# Designing a minibinder for chorismate mutase

The target is a bacterial chorismate mutase.

Target sequence: MNSIKHIQNALDELDAEVQTILANWDIPLNEKDNLMLPILQQKKVLTQTLEDLTYLKNNPPKPNQPCGISKYRND

Starting binder: SPEARRVLASLRALIAAMQSFPPYVHTEIFQPAKEQAKRNLRRLKASGKLDPEDVDMLIEALESGSPEALEEAGRLAKELLAEVEAEEAS

Co-folded model of the target and the binder:
Amino acid sequence: MNSIKHIQNALDELDAEVQTILANWDIPLNEKDNLMLPILQQKKVLTQTLEDLTYLKNNPPKPNQPCGISKYRND
Amino acid sequence: SPEARRVLASLRALIAAMQSFPPYVHTEIFQPAKEQAKRNLRRLKASGKLDPEDVDMLIEALESGSPEALEEAGRLAKELLAEVEAEEAS
């Protein structure tokens, strides 16, 4: 599923940016925290998205039914 | 700006993923990512890092989820990303 690849690529880019920030000696530690917080928040939501897409890949939705993400629904 | 580059790159990936699904699926799978992307875009608009009209168009496309709106938003995000990357290379 191409959607999984798109989200994985975005996560890899976020991880690379965190490593770049951590490796930068010119950024004070408290400022590193401020720069990384929005990256980590985006990573969290994209990770959840990737998990849901993986579930749908393994459990394709049936026609005429909501896709139903099992961790939130009884289907 | 590194923030703008990051936000636009993630937005392109999200739009590409959403284009693989009809709009009624977007609320179950992509809603948290859409909300974070909208927050990030609003922050860039407020700090003057992106043109307000471009930000509003991108947000409307995410809210609409229509194939036409996502296609246009993908082209705009690609153009904006290229501009930001050119600025950072100079």
């Amino acid at each position: 599923m191409n959607s999984i690849k798109h989200i994985q690529n975005a996560l890899d880019e976020l991880d690379a940016e965190v490593q770049t920030i951590l490796a930068n000696w010119d950024i004070p530690l408290n400022e590193k925290d401020n720069l990384m917080l929005p990256i980590l928040q985006q990573k969290k939501v994209l990770t959840q998205t990737l998990e849901d897409l993986t579930y749908l890949k393994n459990n394709p939705p049936k026609p005429n039914q909501p896709c139903g993400i099992s961790k939130y629904r009884n289907d | 700006s590194p923030e703008a580059r990051r936000v636009l790159a993630s937005l392109r990936a999200l739009i590409a993923a959403m284009q693989s699904f009809p709009p009624y699926v977007h609320t179950e799978i992509f809603q948290p990512a859409k909300e974070q992307a909208k927050r990030n875009l609003r922050r860039l608009k407020a700090s003057g890092k992106l043109d307000p009209e471009d930000v509003d168009m991108l947000i409307e496309a995410l809210e609409s989820g229509s194939p036409e709106a996502l296609e246009e938003a993908g082209r705009l995000a690609k153009e904006l990303l290229a501009e930001v990357e050119a600025e950072e290379a100079s």

All structures and outcomes here come from computation, not from experiment.

## The binder's two interface helices and their connecting loop

Q: In round 1, is the predicted effect of P2D+R6K+I29W on affinity positive, negative or null?

A: Strongly negative, so the starting binder remains the parent sequence, the best design so far. Originally, P2 in helix 1 grazes the target's E17, R6 forms a salt bridge with E17 and rests against L14 and I39, and loop residue I29 meets the target's L53 and L56. The variant cannot be placed reliably. Lysine's shorter reach or tryptophan's bulk could be responsible, but neither is isolated.

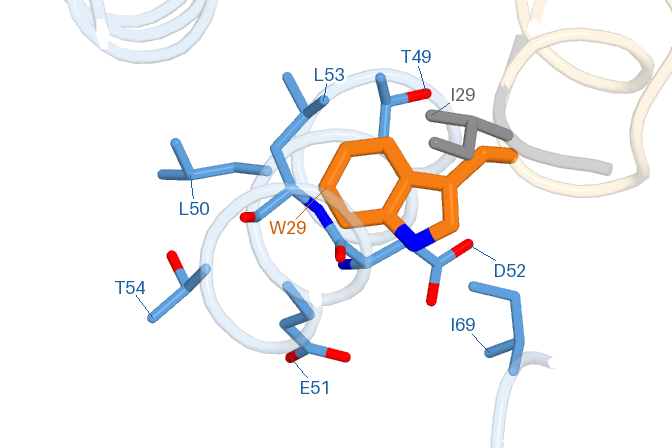
I29W laid onto the earlier pose near target D52, L53 and I69, with the old side chain gray, the new one orange and target residues blue. Dashes in these pictures mark polar contacts in a single prediction; only those that persist from model to model count as bonds in the text.

Q: In round 2, does S20E, in helix 1, give the target a stronger predicted partner than the parent sequence?

A: Yes, a much stronger one, and the edit is carried forward. Serine only brushes the target's S3, whereas glutamate lies against N2 and S3 and hydrogen-bonds to the S3 backbone. A long, negatively charged side chain plausibly suits this spot, where a target helix begins and backbone NH groups tend to lack partners.

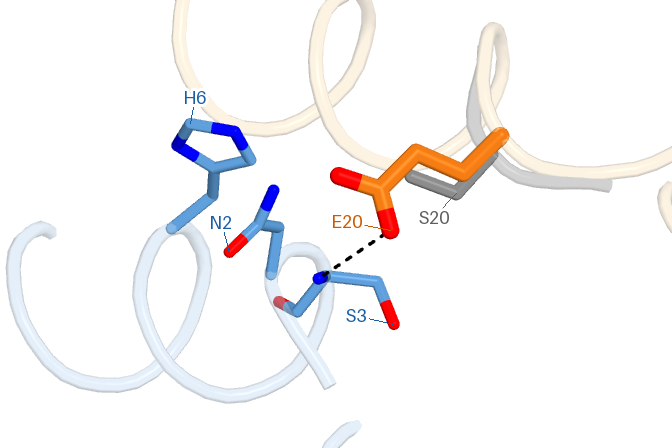
S20E beside target N2, S3 and H6.

Q: Does the R5K+F30Y+Q36A variant of round 3 lose predicted affinity?

A: Yes, a great deal. In the parent sequence, R5 is marginally in touch with the target's E13, while in helix 2, F30 sits against target T49 and L53, and Q36 against V45. No dependable binding pose remains, and this round cannot apportion the blame.

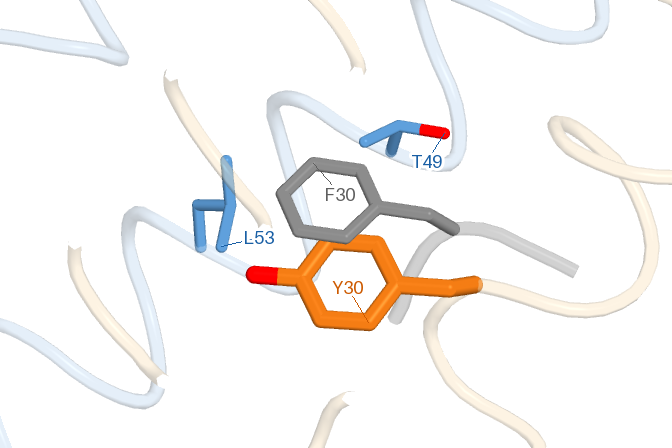
F30Y with target T49 and L53.

Q: In round 4, is the modelled effect of Q31N, in helix 2, positive, negative or null?

A: Strongly negative. Neither amide holds a lasting contact with the target, so local contacts do not explain it. The binder shifts: its A16 and A17 leave target H6, S3 and I7, while its S10 gains a hydrogen bond to Q42. Asparagine favors helices less than glutamine does, which may unsettle helix 2.

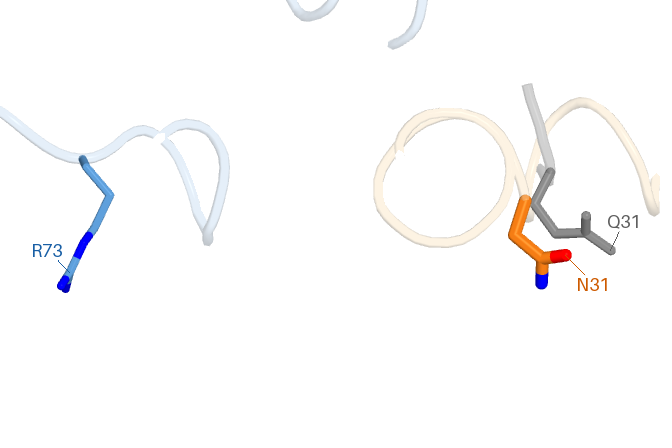
Q31N near target R73.

Q: In round 5, is E20P expected to make a stronger partner for the target?

A: No, a far weaker one. E20 touches the target's N2 and bonds to its S3 backbone, but with proline no credible pose emerges. Proline cannot supply that side-chain bond and may also distort helix 1.

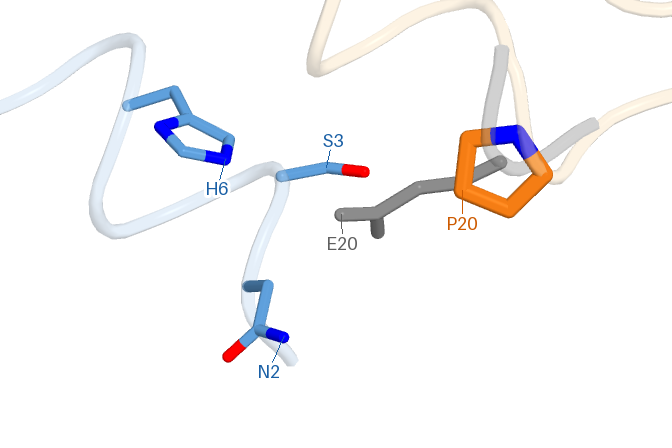
E20P beside target N2, S3 and H6.

## Facing the target's V45, L53 and L56

Q: Does the I29N variant of round 6 lose predicted affinity?

A: Yes, affinity is predicted to fall. In the binder's loop, isoleucine nestles against target L53, L56 and I69. Asparagine keeps I69 and hydrogen-bonds to D52, but gives up both leucines, and the pose shifts. The new polar bond apparently cannot repay the lost hydrophobic contact.

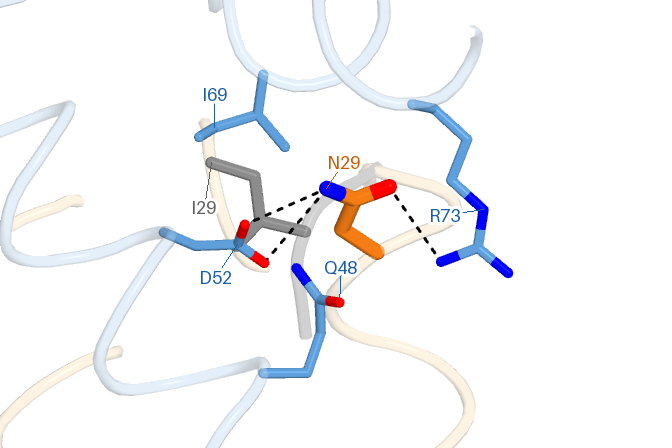
I29N near target Q48, D52 and I69, with the old binder laid onto the new pose.

Q: In round 7, is the computed effect of P32Q, in helix 2, positive, negative or null?

A: Strongly negative. Proline leans on the target's V45, and the glutamine variant finds no reliable placement. The compact, rigid ring may both suit valine's nonpolar surface and shape this part of the helix.

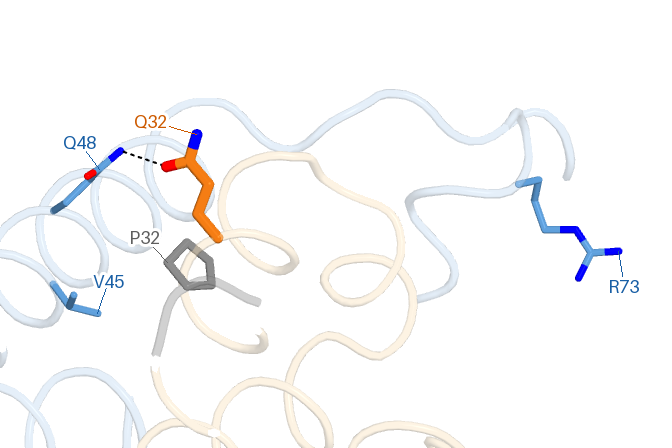
P32Q near target V45, Q48 and R73.

Q: In round 8, does A17L, in helix 1, yield a stronger predicted partner?

A: No, a much weaker one. Leucine retains alanine's contacts with target S3 and I7 and also reaches L53, but the binder's E20 loses its hold on N2 and S3, including the backbone bond. The larger side chain probably pushes that end of the helix away.

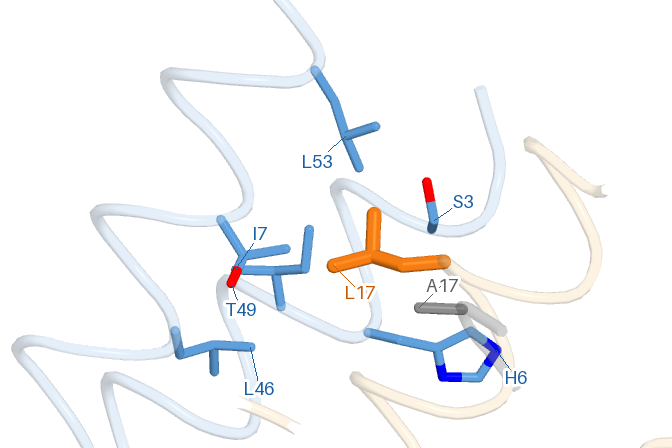
A17L among target S3, H6, I7 and L53.

Q: Does the F30Y variant of round 9 lose modelled affinity?

A: Yes, heavily. Tyrosine meets the same target residues as phenylalanine, T49 and L53, and small contacts are even gained elsewhere, so the contacts do not account for the loss. One possibility is that the added hydroxyl is buried without a partner. This edit alone could have been enough to spoil round 3.

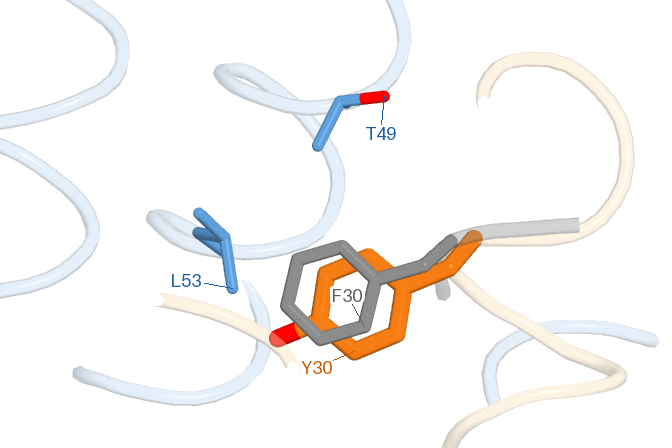
F30Y against target T49 and L53.

## The rim of the interface

Q: In round 10, is the predicted effect of A9R+E28Y+Q36Y positive, negative or null?

A: Positive, and all three edits enter the parent sequence. In helix 1, R9 only skims the target's E13, as alanine did. In the loop, Y28 gives up glutamate's contacts with target C67, I69 and S70 and just brushes D52. In helix 2, Y36 keeps target V45, adds Q41 and Q42, and hydrogen-bonds to Q41, although the binder's N40 loses its bond to Q42. Y36 looks the likeliest contributor, but this round does not isolate it.

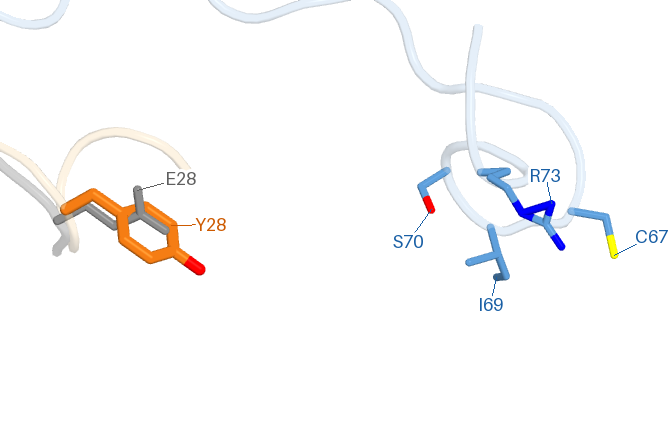
E28Y near target C67, I69, S70 and R73.

Q: In round 11, does Y36S offer the target a stronger partner in the model?

A: No, a weaker one. Serine still touches the target's V45 but loses Q41 and Q42, and the return of the binder's N40 bond to Q42 does not compensate. This supports a role for tyrosine, whose ring can cover a stretch of helix while also offering a polar group.

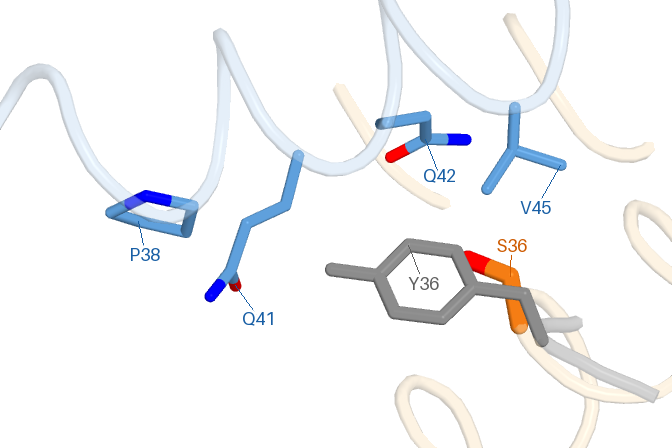
Y36S facing target P38, Q41, Q42 and V45.

Q: Does the E20G variant of round 12 lose predicted affinity?

A: Yes, severely. Glycine has no side chain to replace glutamate's grip on target N2 and S3, and the pose becomes unreliable. Since serine does support a pose here, glycine's flexibility may add to the damage.

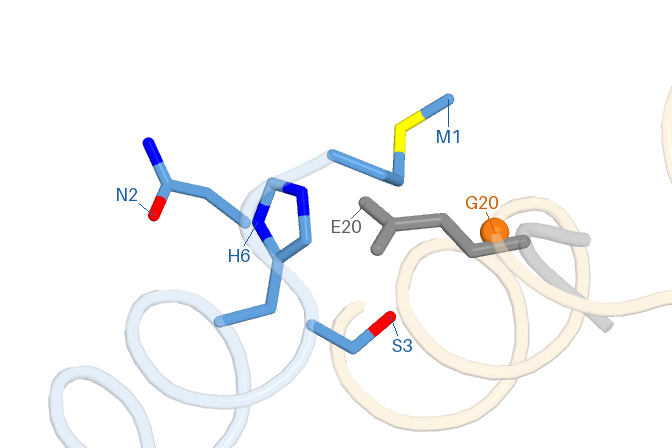
E20G beside target M1, N2, S3 and H6.

Q: In round 13, is the expected effect of L14F+A16E+Y28E positive, negative or null?

A: Strongly negative, although each new side chain finds a partner. Position 14 trades a faint touch on target I7 for contact with T49, E16 adds a hydrogen bond to the H6 that alanine already touched, and position 28 moves from the edge of D52 to I69. Meanwhile, the binder's A17, E20 and I29 lose target S3, N2 and L53, respectively. Extra bulk on helix 1 may disturb the fit, but no single edit can be blamed.

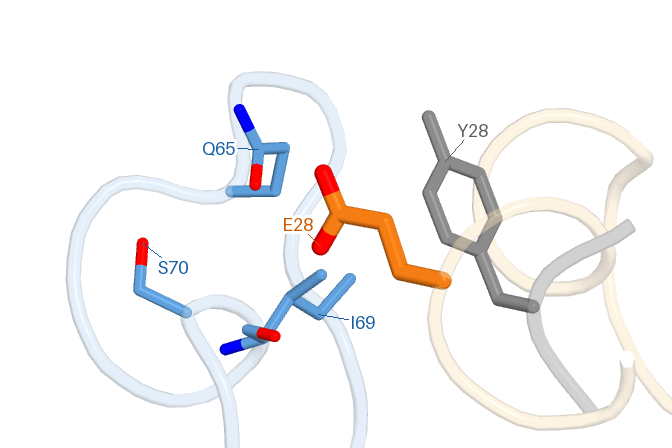
Y28E near target Q65, I69 and S70.

## The loop and its flanking helices

Q: In round 14, does the loop edit Y28D make a stronger predicted partner?

A: Yes, a stronger one, and it joins the parent sequence. Tyrosine's light touch on target D52 gives way to an equally light one on K71, whose positive charge may favor aspartate. The pose also shifts: the binder's R9 forms a salt bridge with target E13 and its A13 meets H6, while its A16 and A17 disengage. The benefit may therefore be largely indirect.

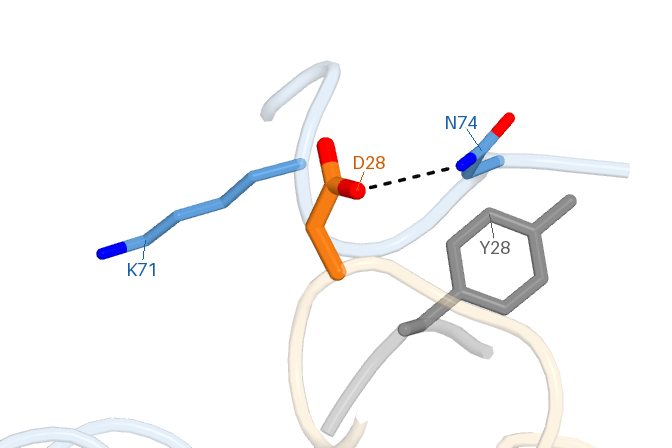
Y28D near target K71 and N74.

Q: Does the Y24S variant of round 15 lose computed affinity?

A: Yes, predicted affinity drops. This loop tyrosine rests on the target's L56, whereas serine makes no persistent contact. The binder's I29 also loses target D52 and Y72, and renewed contacts from A16 and A17 do not make up for it. The ring likely helps seat the loop.

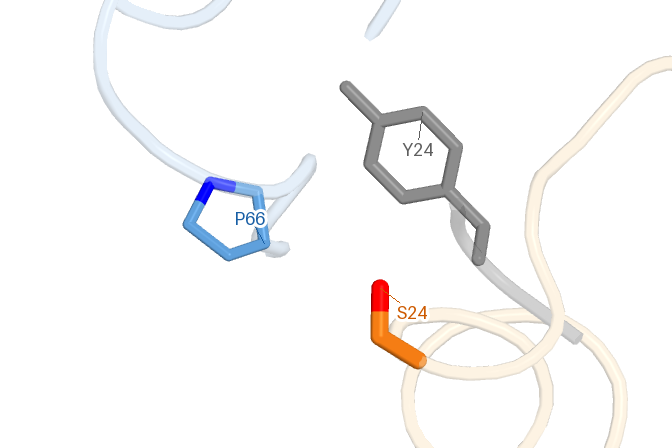
Y24S near target P66, with the old binder laid onto the new pose.

Q: In round 16, is the predicted effect of E20G+T27S+Y36E positive, negative or null?

A: Strongly negative. In the parent sequence, E20 hydrogen-bonds to target S3, loop residue T27 grazes K71, and Y36 spans Q41, Q42 and V45 while bonding to the P38 backbone. The variant has no trustworthy pose. E20G did this alone in round 12, so little can be learned about the other edits.

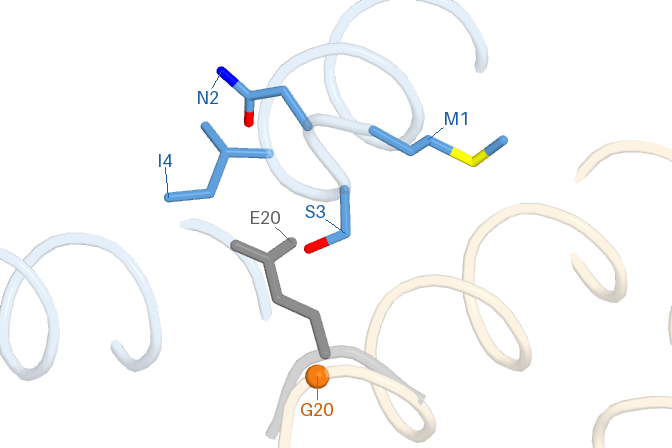
E20G laid onto the earlier pose beside target M1, N2, S3 and I4.

Q: In round 17, is P2H+S10W+Y36N expected to give the target a stronger partner?

A: No, a far weaker one. H2 loses proline's slight contact with target E17, and W10 touches Q42 just as serine did. N36 keeps V45 and bonds to Q42, but surrenders Q41 and the P38 backbone bond. The binder shifts, and its Y24 leaves target L56. Shrinking position 36 echoes round 11, though tryptophan's bulk could matter too.

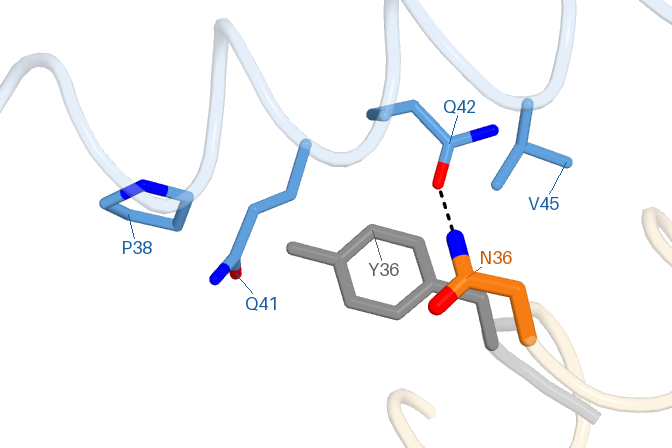
Y36N facing target P38, Q41, Q42 and V45.

## What this target wants

The best design is that of round 14, which differs from the start by A9R+S20E+E28D+Q36Y. It has a confidently modelled interface and is predicted to bind much more strongly than the starting binder.

Final binder: SPEARRVLRSLRALIAAMQEFPPYVHTDIFQPAKEYAKRNLRRLKASGKLDPEDVDMLIEALESGSPEALEEAGRLAKELLAEVEAEEAS

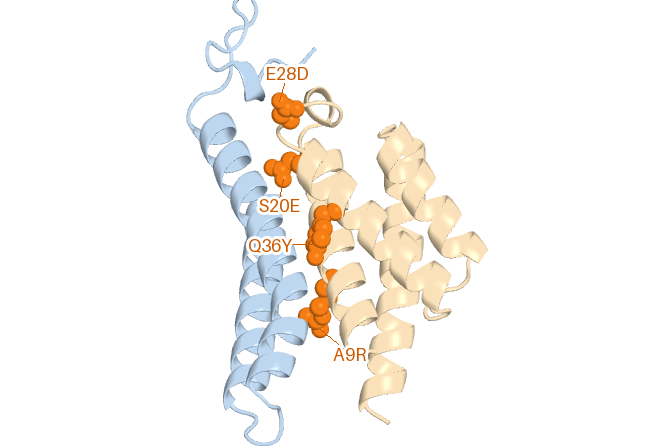
The final complex, with the target pale blue, the binder pale orange and side chains that differ from the start as orange spheres.

The predictions favor a hydrophobic center, with the binder's F21, Y24, I29 and F30 covering the target's T49, L53 and L56. Around it, they favor glutamate at binder position 20 to bond with target S3, and tyrosine at 36 to span target Q41, Q42 and V45. Aspartate is preferred to tyrosine at 28, near target K71. The binder's R6 and R9 pair with target E17 and E13, although neither arginine is tested alone.

The predictions also favor keeping binder position 17 small and leaving Q31 and P32 in place. They argue against proline or glycine at 20, serine at 24 or 36, asparagine at 29 and an added hydroxyl at 30. Above all, they disfavor winning a new contact at the expense of the binder's hold on the target's S3 or its leucine patch.